# Substitutions at the interface of a nanobody and an acetyltransferase

The target was a GCN5-related N-acetyltransferase from Actinomycetes.

Target sequence: MADRARLLSRYRELVLDELPRQARAEGWVVTADHCFGRIVLDHAVQARWYDVLDRRRSPAFAQLDDDRLAAAVALAERIAAEGDPLLRELDAQSLAWRGKRAGGRARPA

Starting nanobody, numbered sequentially rather than by an antibody scheme: QLQLVESGGGLVQAGGSMRLSCAASRNVVGYVLGWHRQAPGKQRELVAKIIAILTNYADSVKGRFTISRDNTKNTVYLQMNSLKVEDTAVYYCAAFDIIPLRTYWGQGTQVTVSS

Structure prediction before any mutation:
């Protein structure tokens, strides 16, 4: 109970504020809070999160169980510590999950 | 690459306490860190894990063991209280990397609890 509330609070702090702010200051590959949300949620569920979580229920990160929420927070903390090189790898994988769906356009090489 | 080195194991009487340490060769922020143990003739089992601030314990150790970490020292700890003979095992430190998916293991430290 207390752990979940602390995880939710930490997620908001990192994904909605700290990461976007740091990214803008340092010129990272993505800078918007919704981009960090995409990346962190996709990795927490190991897929396009729209296919796993209910996009009609806001906020999406509150639908994660405790283990996956903790993983999302841990990943966000790692991004803050390691910066753009890690973020580029994570972003590429997130986009790859989305580019391989049936009916989508092929991604440029 | 990540190297993990356990320390703090040894011989202890039942009812006693012991603290294991696991030093990582580099920063482990964002890793799932844990302790596993393997008693003779048994499968290796998870004892405790920590991810961000979330901790989980095997039922057999709840209330007696506490996992913690100090990211400034790249170290994870296992505080073991009220030790029982059945806690006798080799204890392994583990770090699970989310990207790439990989588990790193220490070489283990023996804990022997005598009655």
């Amino acid at each position: 109970m207390a752990d979940r509330a602390r995880l939710l609070s930490r997620y908001r702090e990192l994904v909605l504020d700290e990461l976007p702010r740091q990214a803008r200051a340092e010129g990272w590959v993505v800078t918007a809070d919704h981009c960090f949300g995409r990346i962190v949620l996709d990795h927490a569920v190991q897929a396009r999160w729209y296919d796993v979580l209910d996009r009609r229920r806001s906020p999406a990160f509150a639908q994660l169980d405790d283990d996956r929420l903790a993983a999302a927070v841990a990943l966000a903390e790692r991004i803050a510590a390691e910066g753009d090189p890690l973020l580029r790898e994570l972003d590429a994988q997130s986009l790859a999950w989305r580019g391989k769906r049936a009916g989508g356009r092929a991604r440029p090489a | 690459q990540l190297q993990l080195v356990e320390s703090g194991g040894g011989l202890v009487q039942a009812g006693g306490s012991m603290r294991l340490s696991c030093a990582a060769s580099r920063n482990v922020v964002g890793y799932v860190l844990g302790w596993h143990r393997q008693a003779p003739g048994k499968q290796r089992e998870l004892v405790a894990k920590i991810i961000a601030i979330l901790t989980n314990y095997a039922d057999s150790v709840k209330g007696r063991f506490t996992i913690s970490r100090d990211n400034t020292k790249n170290t994870v700890y296992l505080q073991m209280n009220s030790l029982k003979v059945e806690d006798t095992a080799v204890y392994y430190c583990a770090a699970f990397d989310i990207i790439p998916l990989r588990t790193y293991w220490g070489q283990g430290t023996q804990v022997t609890v005598s009655s």

All structures and binding outcomes described here were computed, and none was measured experimentally.

## The CDR2 and CDR3 isoleucines

The first step was I53L+I99Q. Binder I53, in CDR2, lay against target D3, R6 and L7, while I99, in CDR3, met target H43 and L90. According to the prediction, the variant should bind far less tightly than the starting nanobody, which remained the working design. No reliable pose emerged. Altered branching at 53 or added polarity at 99 may have disturbed the packing.

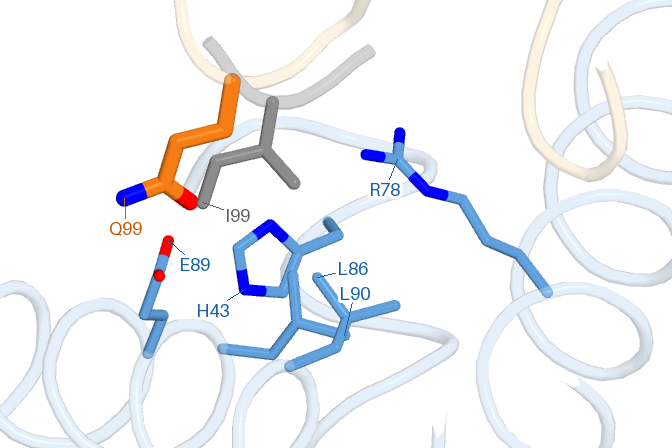
I99Q, overlaid on the earlier pose near target H43 and L90, with the old side chain gray, the new one orange and target residues blue. Throughout, dashed lines are the polar contacts of just the one model drawn; a bond that most other predictions lack is treated as absent in the text.

## CDR1 and the helix around target R78

In V29Q+G30F, the valine being replaced had rested on target E77, and the glycine had grazed target A74 and R78. The pair was predicted to render the nanobody more potent at binding, and it entered the working design. Q29 held no steady contact, but F30 lay across target E77, R78 and A81, plausibly covering their aliphatic portions. Binder I51 shifted from target A71 to D67, L101 reached target Q46, and A52 left target V73.

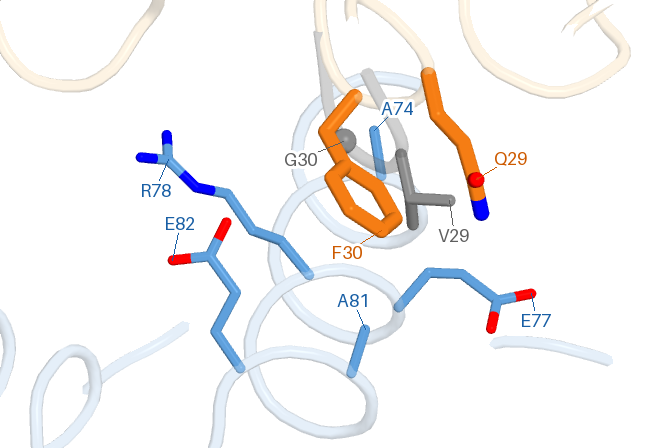
V29Q+G30F beside target E77, R78 and A81.

F30G+L101R removed that ring from target E77, R78 and A81 and replaced the leucine touching target Q46. In the model, the variant looked like a worse binder than the working design and was set aside. R101 hydrogen-bonded to target Q46 and binder Y31 reached target R78, but these gains apparently did not offset the lost ring packing.

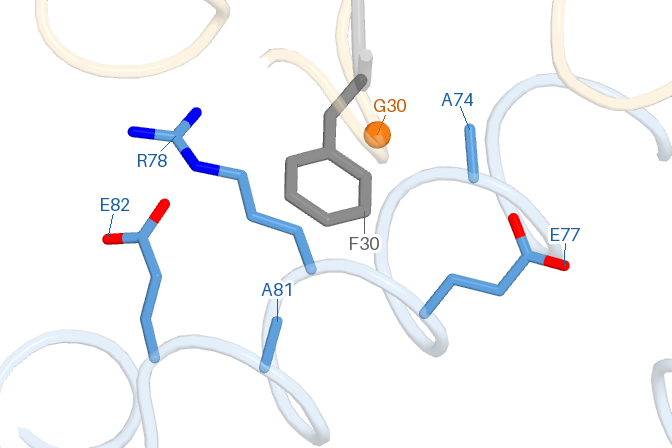
F30G near target A74, E77, R78 and A81.

F30D+T55V changed the same phenylalanine, along with a threonine that brushed target D3. With both in place, the modelled binder appeared to underperform the working design by a wide margin, and its placement was uncertain. A carboxylate near target E77 and E82 may have been repelled, although T55V could also have contributed.

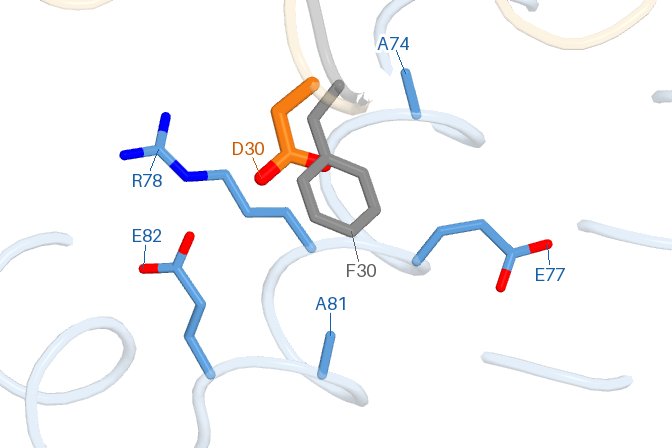
F30D, overlaid on the earlier pose near target E77, R78 and E82.

F30G+L101F again took the ring off target E77, R78 and A81, this time with phenylalanine replacing the leucine at target Q46. The model output was severely impaired binding, with no dependable pose. An aromatic group in CDR3 seemingly could not stand in for the one removed from CDR1.

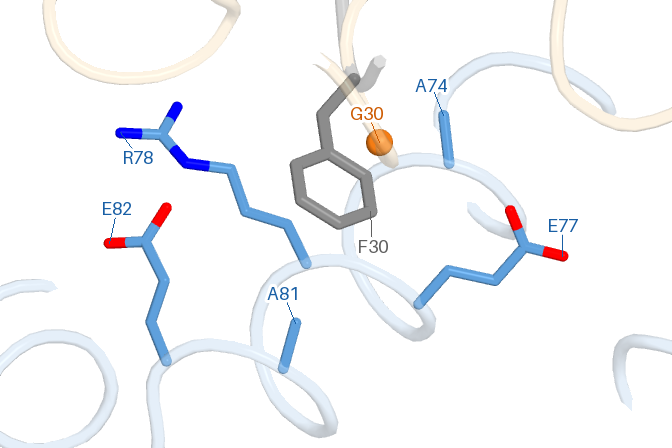
F30G alongside target E77, R78, A81 and E82.

## CDR2 at target A70

I51F+A52F enlarged two adjacent binder residues: I51 lay on target D67 and A70, and A52 skimmed target L7 and A70. By the model's estimate, this variant should bind far less tightly than the working design. It could not be positioned reliably, perhaps because the loop approached the helix too closely to admit two rings.

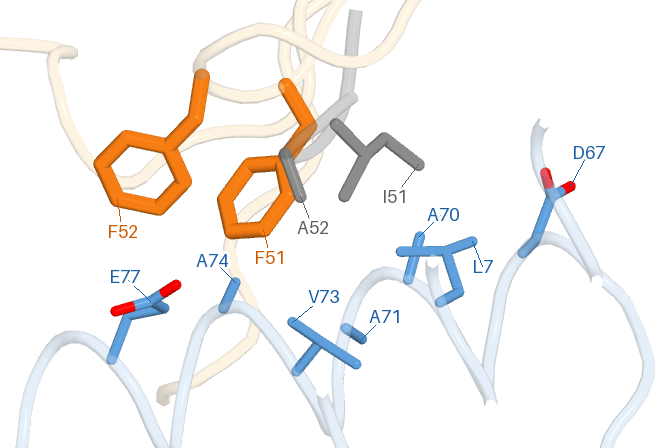
I51F+A52F facing target L7, D67, A70 and A74.

## Binder position 31 and its neighbours

Q29V+Y31W altered two CDR1 residues, neither in steady contact with the target, while retaining F30. The substitutions rendered the nanobody less potent in predicted binding and were not kept. Neither V29 nor W31 formed a lasting contact, so the contacts did not explain the decline.

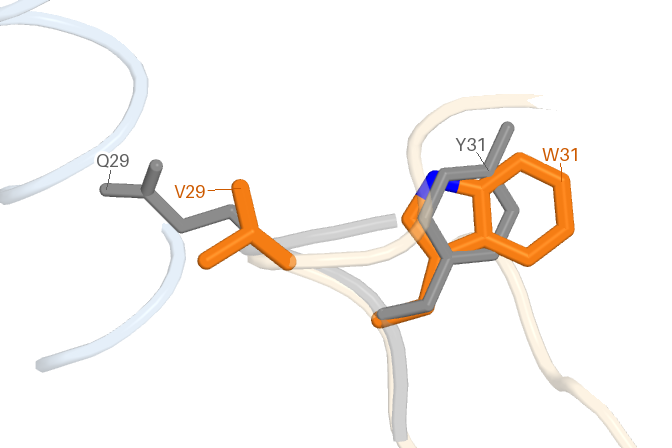
Q29V+Y31W, with no target residue near enough to be drawn.

F30G+Y31W combined the same replacement of the unengaged tyrosine with removal of the ring on target E77, R78 and A81. With this pair in place, the modelled nanobody appeared to outbind the working design by a large margin, and it became the new working design.

W31 now lay against target R78 and hydrogen-bonded to target E82, which also gained a salt bridge from binder R26. G30 only brushed the helix. Binder I51 returned from target D67 to A71, and A52 regained target V73, while the K49 salt bridge to target D67 and the L101 contact with target Q46 disappeared. An indole can both cover an arginine and donate a hydrogen bond to a carboxylate. Since W31 had made neither contact alongside V29 and F30, glycine probably gave it room or flexibility to approach.

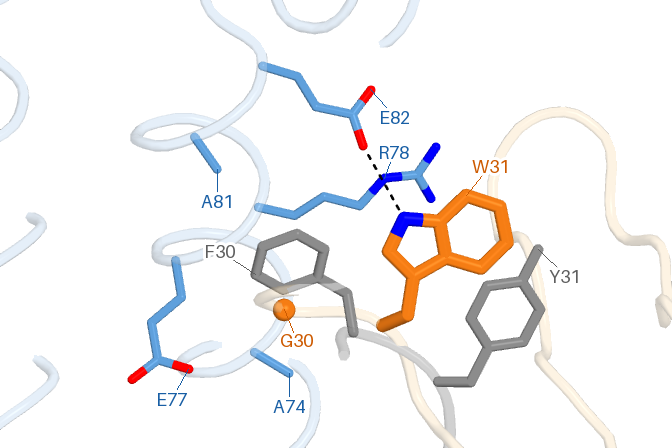
F30G+Y31W beside target E77, R78, A81 and E82.

W31Y+V32T replaced the tryptophan on target R78 and E82 and a valine with no steady target partner. The model output was greatly impaired binding, so W31 and V32 stayed. Y31 touched and hydrogen-bonded to target R78, but neither it nor binder R26 held target E82. That loss may have outweighed the restored K49 salt bridge to target D67 and a new I98 contact with target H43.

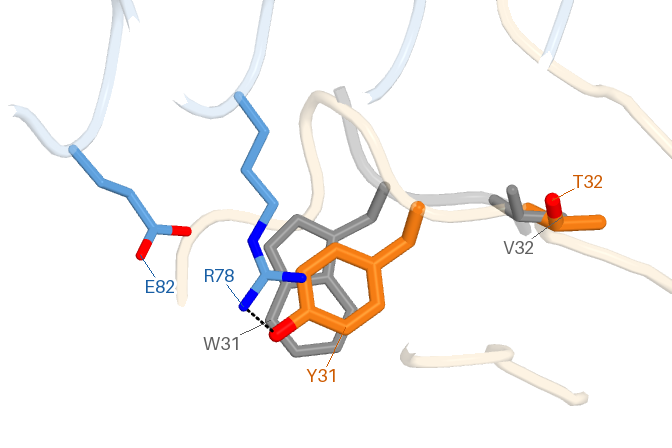
W31Y+V32T near target R78 and E82.

## The three loops across the helical face

G30K+I53K introduced lysines where glycine had skimmed target A74, L75, E77 and R78 and isoleucine had rested on target D3, R6 and L7. The prediction was that this variant should bind much less tightly than the working design. No trustworthy pose was found. Both sites offered an acidic partner, but each also held an arginine and probably little space for a long, charged chain.

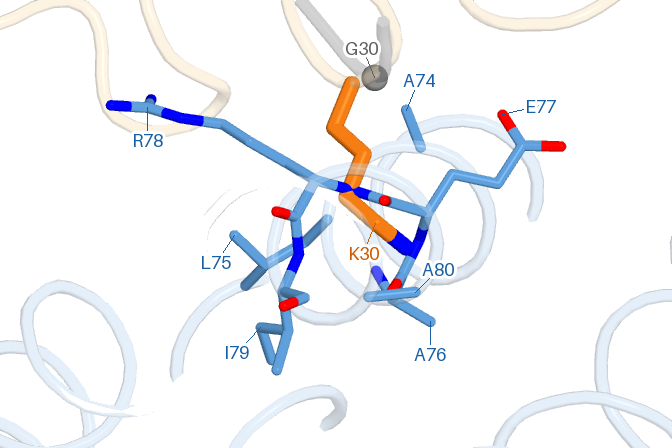
G30K, overlaid on the earlier pose near target A74, E77 and R78.

I98Y+I99Y changed CDR3, where I98 lightly touched target H43, Q46, L75, R78 and L90, and I99 lay on target E89 and L90. The pair was computed to render the nanobody far less potent at binding. Y98 settled against target L75, while Y99 kept target E89 but lost L90. Compact aliphatic side chains may have fitted this partly hydrophobic surface better than phenolic rings.

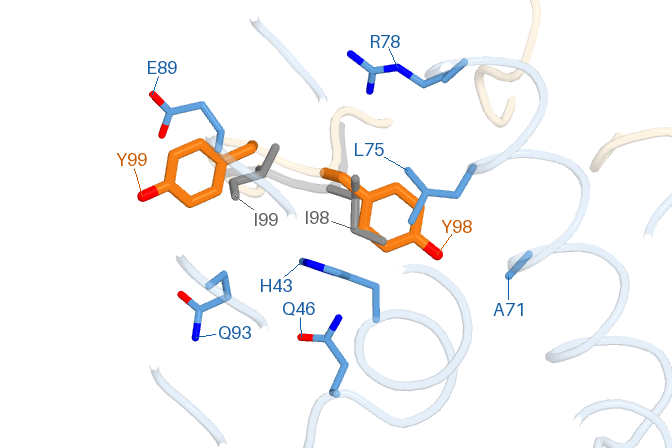
I98Y+I99Y among target H43, L75, R78 and E89.

R26N+I51W replaced the arginine paired with target E82 and the isoleucine on target A70 and A71. In the model, the variant looked like a much worse binder than the working design and had no well-defined pose. Loss of the charge, crowding by the indole, or both could have been responsible.

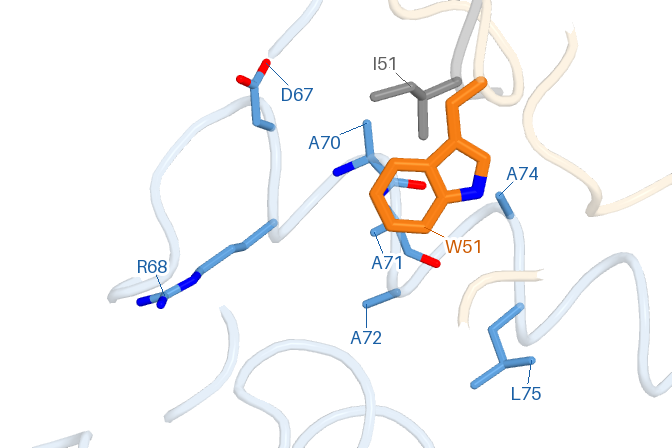
I51W, overlaid on the earlier pose near target D67, A70 and A71.

A52M+L54K altered the alanine against target V73 and A74 and the leucine against target D66, D67 and A70. With these substitutions in place, the binder appeared to fall far short of the working design in predicted binding. Its position was unresolved. Methionine may have been too long, and lysine may have packed less well than leucine despite the nearby aspartates.

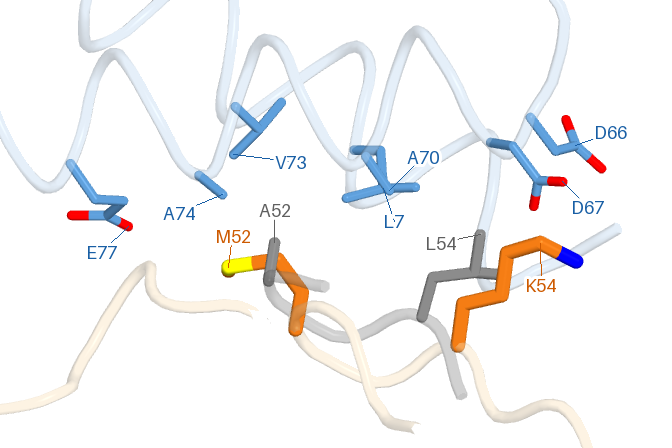
A52M+L54K facing target D66, D67, V73 and A74.

W31Y+A52F changed the tryptophan on target R78 and E82 together with the alanine on target V73 and A74. The model returned sharply impaired binding and no reliable arrangement of the complex. A ring at 52 could have crowded the helix, while tyrosine may again have missed target E82.

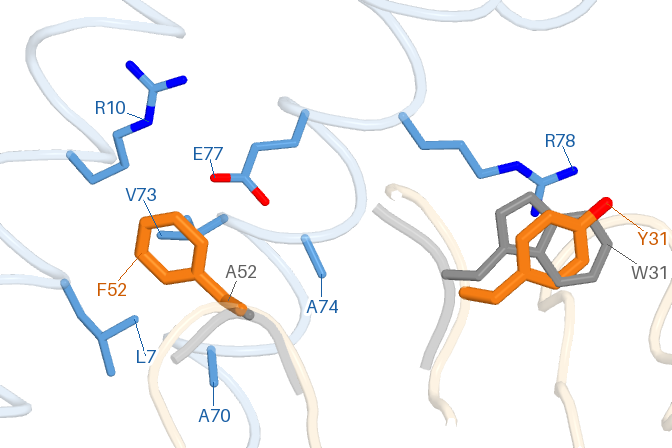
W31Y+A52F, overlaid on the earlier pose near target V73, A74 and R78.

## The rim and the CDR2 patch

N27M+N56H replaced two asparagines that grazed target A81 and D67, respectively. By the model's account, the variant should bind about as well as the working design, which was left unchanged. M27 packed against target A81 and H56 hydrogen-bonded to target D67. Such peripheral contacts may have only repaid the cost of ordering and desolvating the side chains.

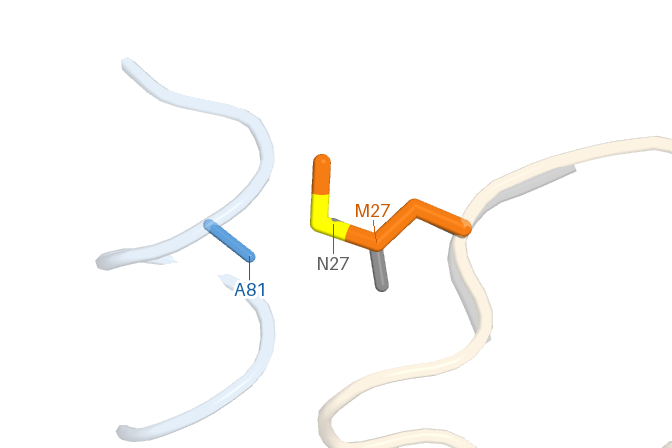
N27M beside target A81.

R26L+I53V removed the charge paired with target E82 and shortened the residue on target D3, R6 and L7. The substitutions were predicted to render the nanobody much less potent at binding. L26 found no steady partner, V53 kept target R6 and L7 but not D3, and binder I51 lost target A71. Both the missing salt bridge and the thinner packing were plausible causes.

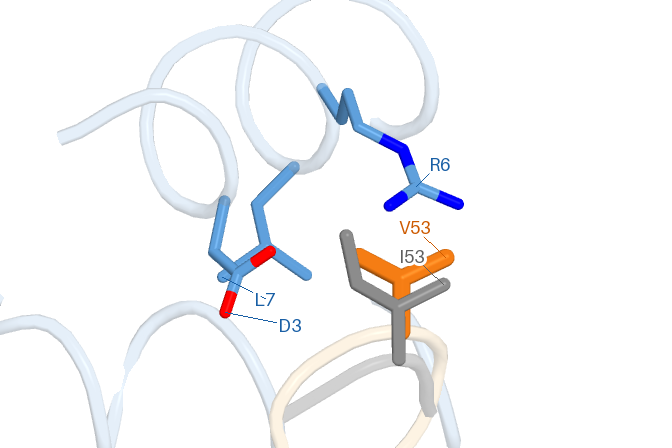
I53V near target D3, R6 and L7.

A52L+L54F enlarged the alanine on target V73 and A74 and the leuc­ine on target D66, D67 and A70. The modelled variant looked like a far worse binder than the working design and could not be placed with confidence. Both residues remained hydrophobic, suggesting a problem of size or shape.

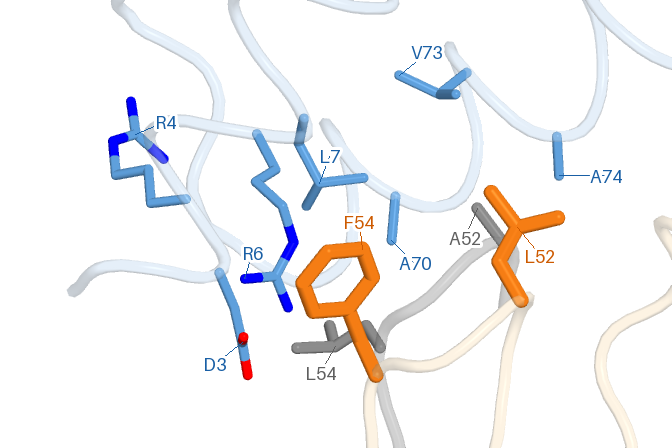
A52L+L54F among target L7, A70, V73 and A74.

W31Y+N56D changed the tryptophan on target R78 and E82 and the asparagine brushing target D67. With both in place, the computed binder appeared to trail the working design substantially, and no dependable pose emerged. Repulsion between binder D56 and target D67 may have compounded the loss of the indole.

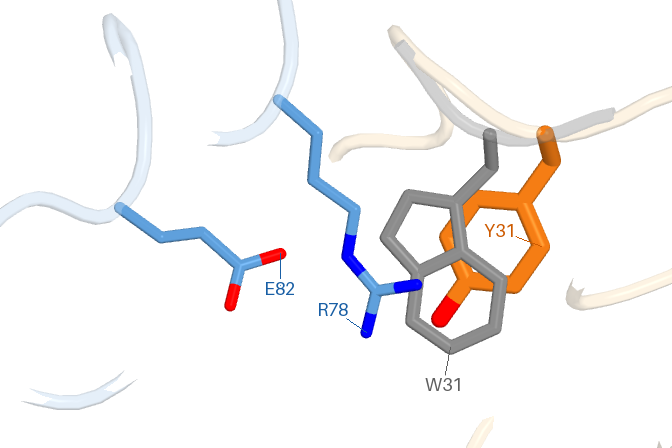
W31Y beside target R78 and E82.

W31Y+I53K paired the same change at target R78 and E82 with replacement of the isoleucine on target D3, R6 and L7. The model output was strongly impaired binding, without a settled pose. The substitutions may have weakened two separate patches at once, although their effects could not be separated.

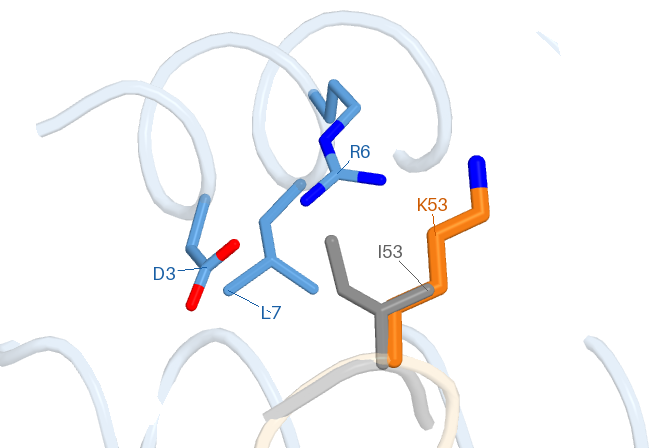
I53K, overlaid on the earlier pose near target D3, R6 and L7.

## The interface as a whole

The best design was the one reached with F30G+Y31W. Because position 30 had returned to glycine, it differed from the start only by V29Q+Y31W. Its predicted binding was far better than that of the starting nanobody, and its interface was modelled with confidence.

Final sequence: QLQLVESGGGLVQAGGSMRLSCAASRNVQGWVLGWHRQAPGKQRELVAKIIAILTNYADSVKGRFTISRDNTKNTVYLQMNSLKVEDTAVYYCAAFDIIPLRTYWGQGTQVTVSS

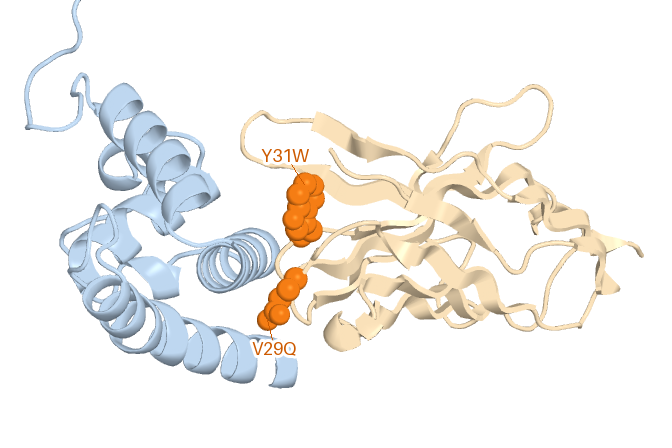
The final complex, with the target pale blue, the binder pale orange and side chains differing from the start as orange spheres.

The predictions favored a binder that engaged target R78 and E82 from several positions. Binder W31 packed against the arginine and hydrogen-bonded to the glutamate, while binder D97 and R26 supplied their respective salt bridges. Tryptophan made these contacts beside G30 and Q29, but not beside F30 and V29. In CDR2, the predictions favored closely fitted aliphatic residues: I51 on target A70 and A71, a small A52 on target V73 and A74, I53 on target D3, R6 and L7, and L54 on target D66, D67 and A70. In CDR3, I99 provided similar packing on target E89 and L90.

Because substitutions came in pairs, individual preferences remained inferences. Within that limit, the predictions argued against larger residues at binder positions 51 and 52, charges at 30, 53 and 54, reshaping I53 or L54, tyrosines at 98 and 99, and giving up R26 or W31 once they had engaged target E82.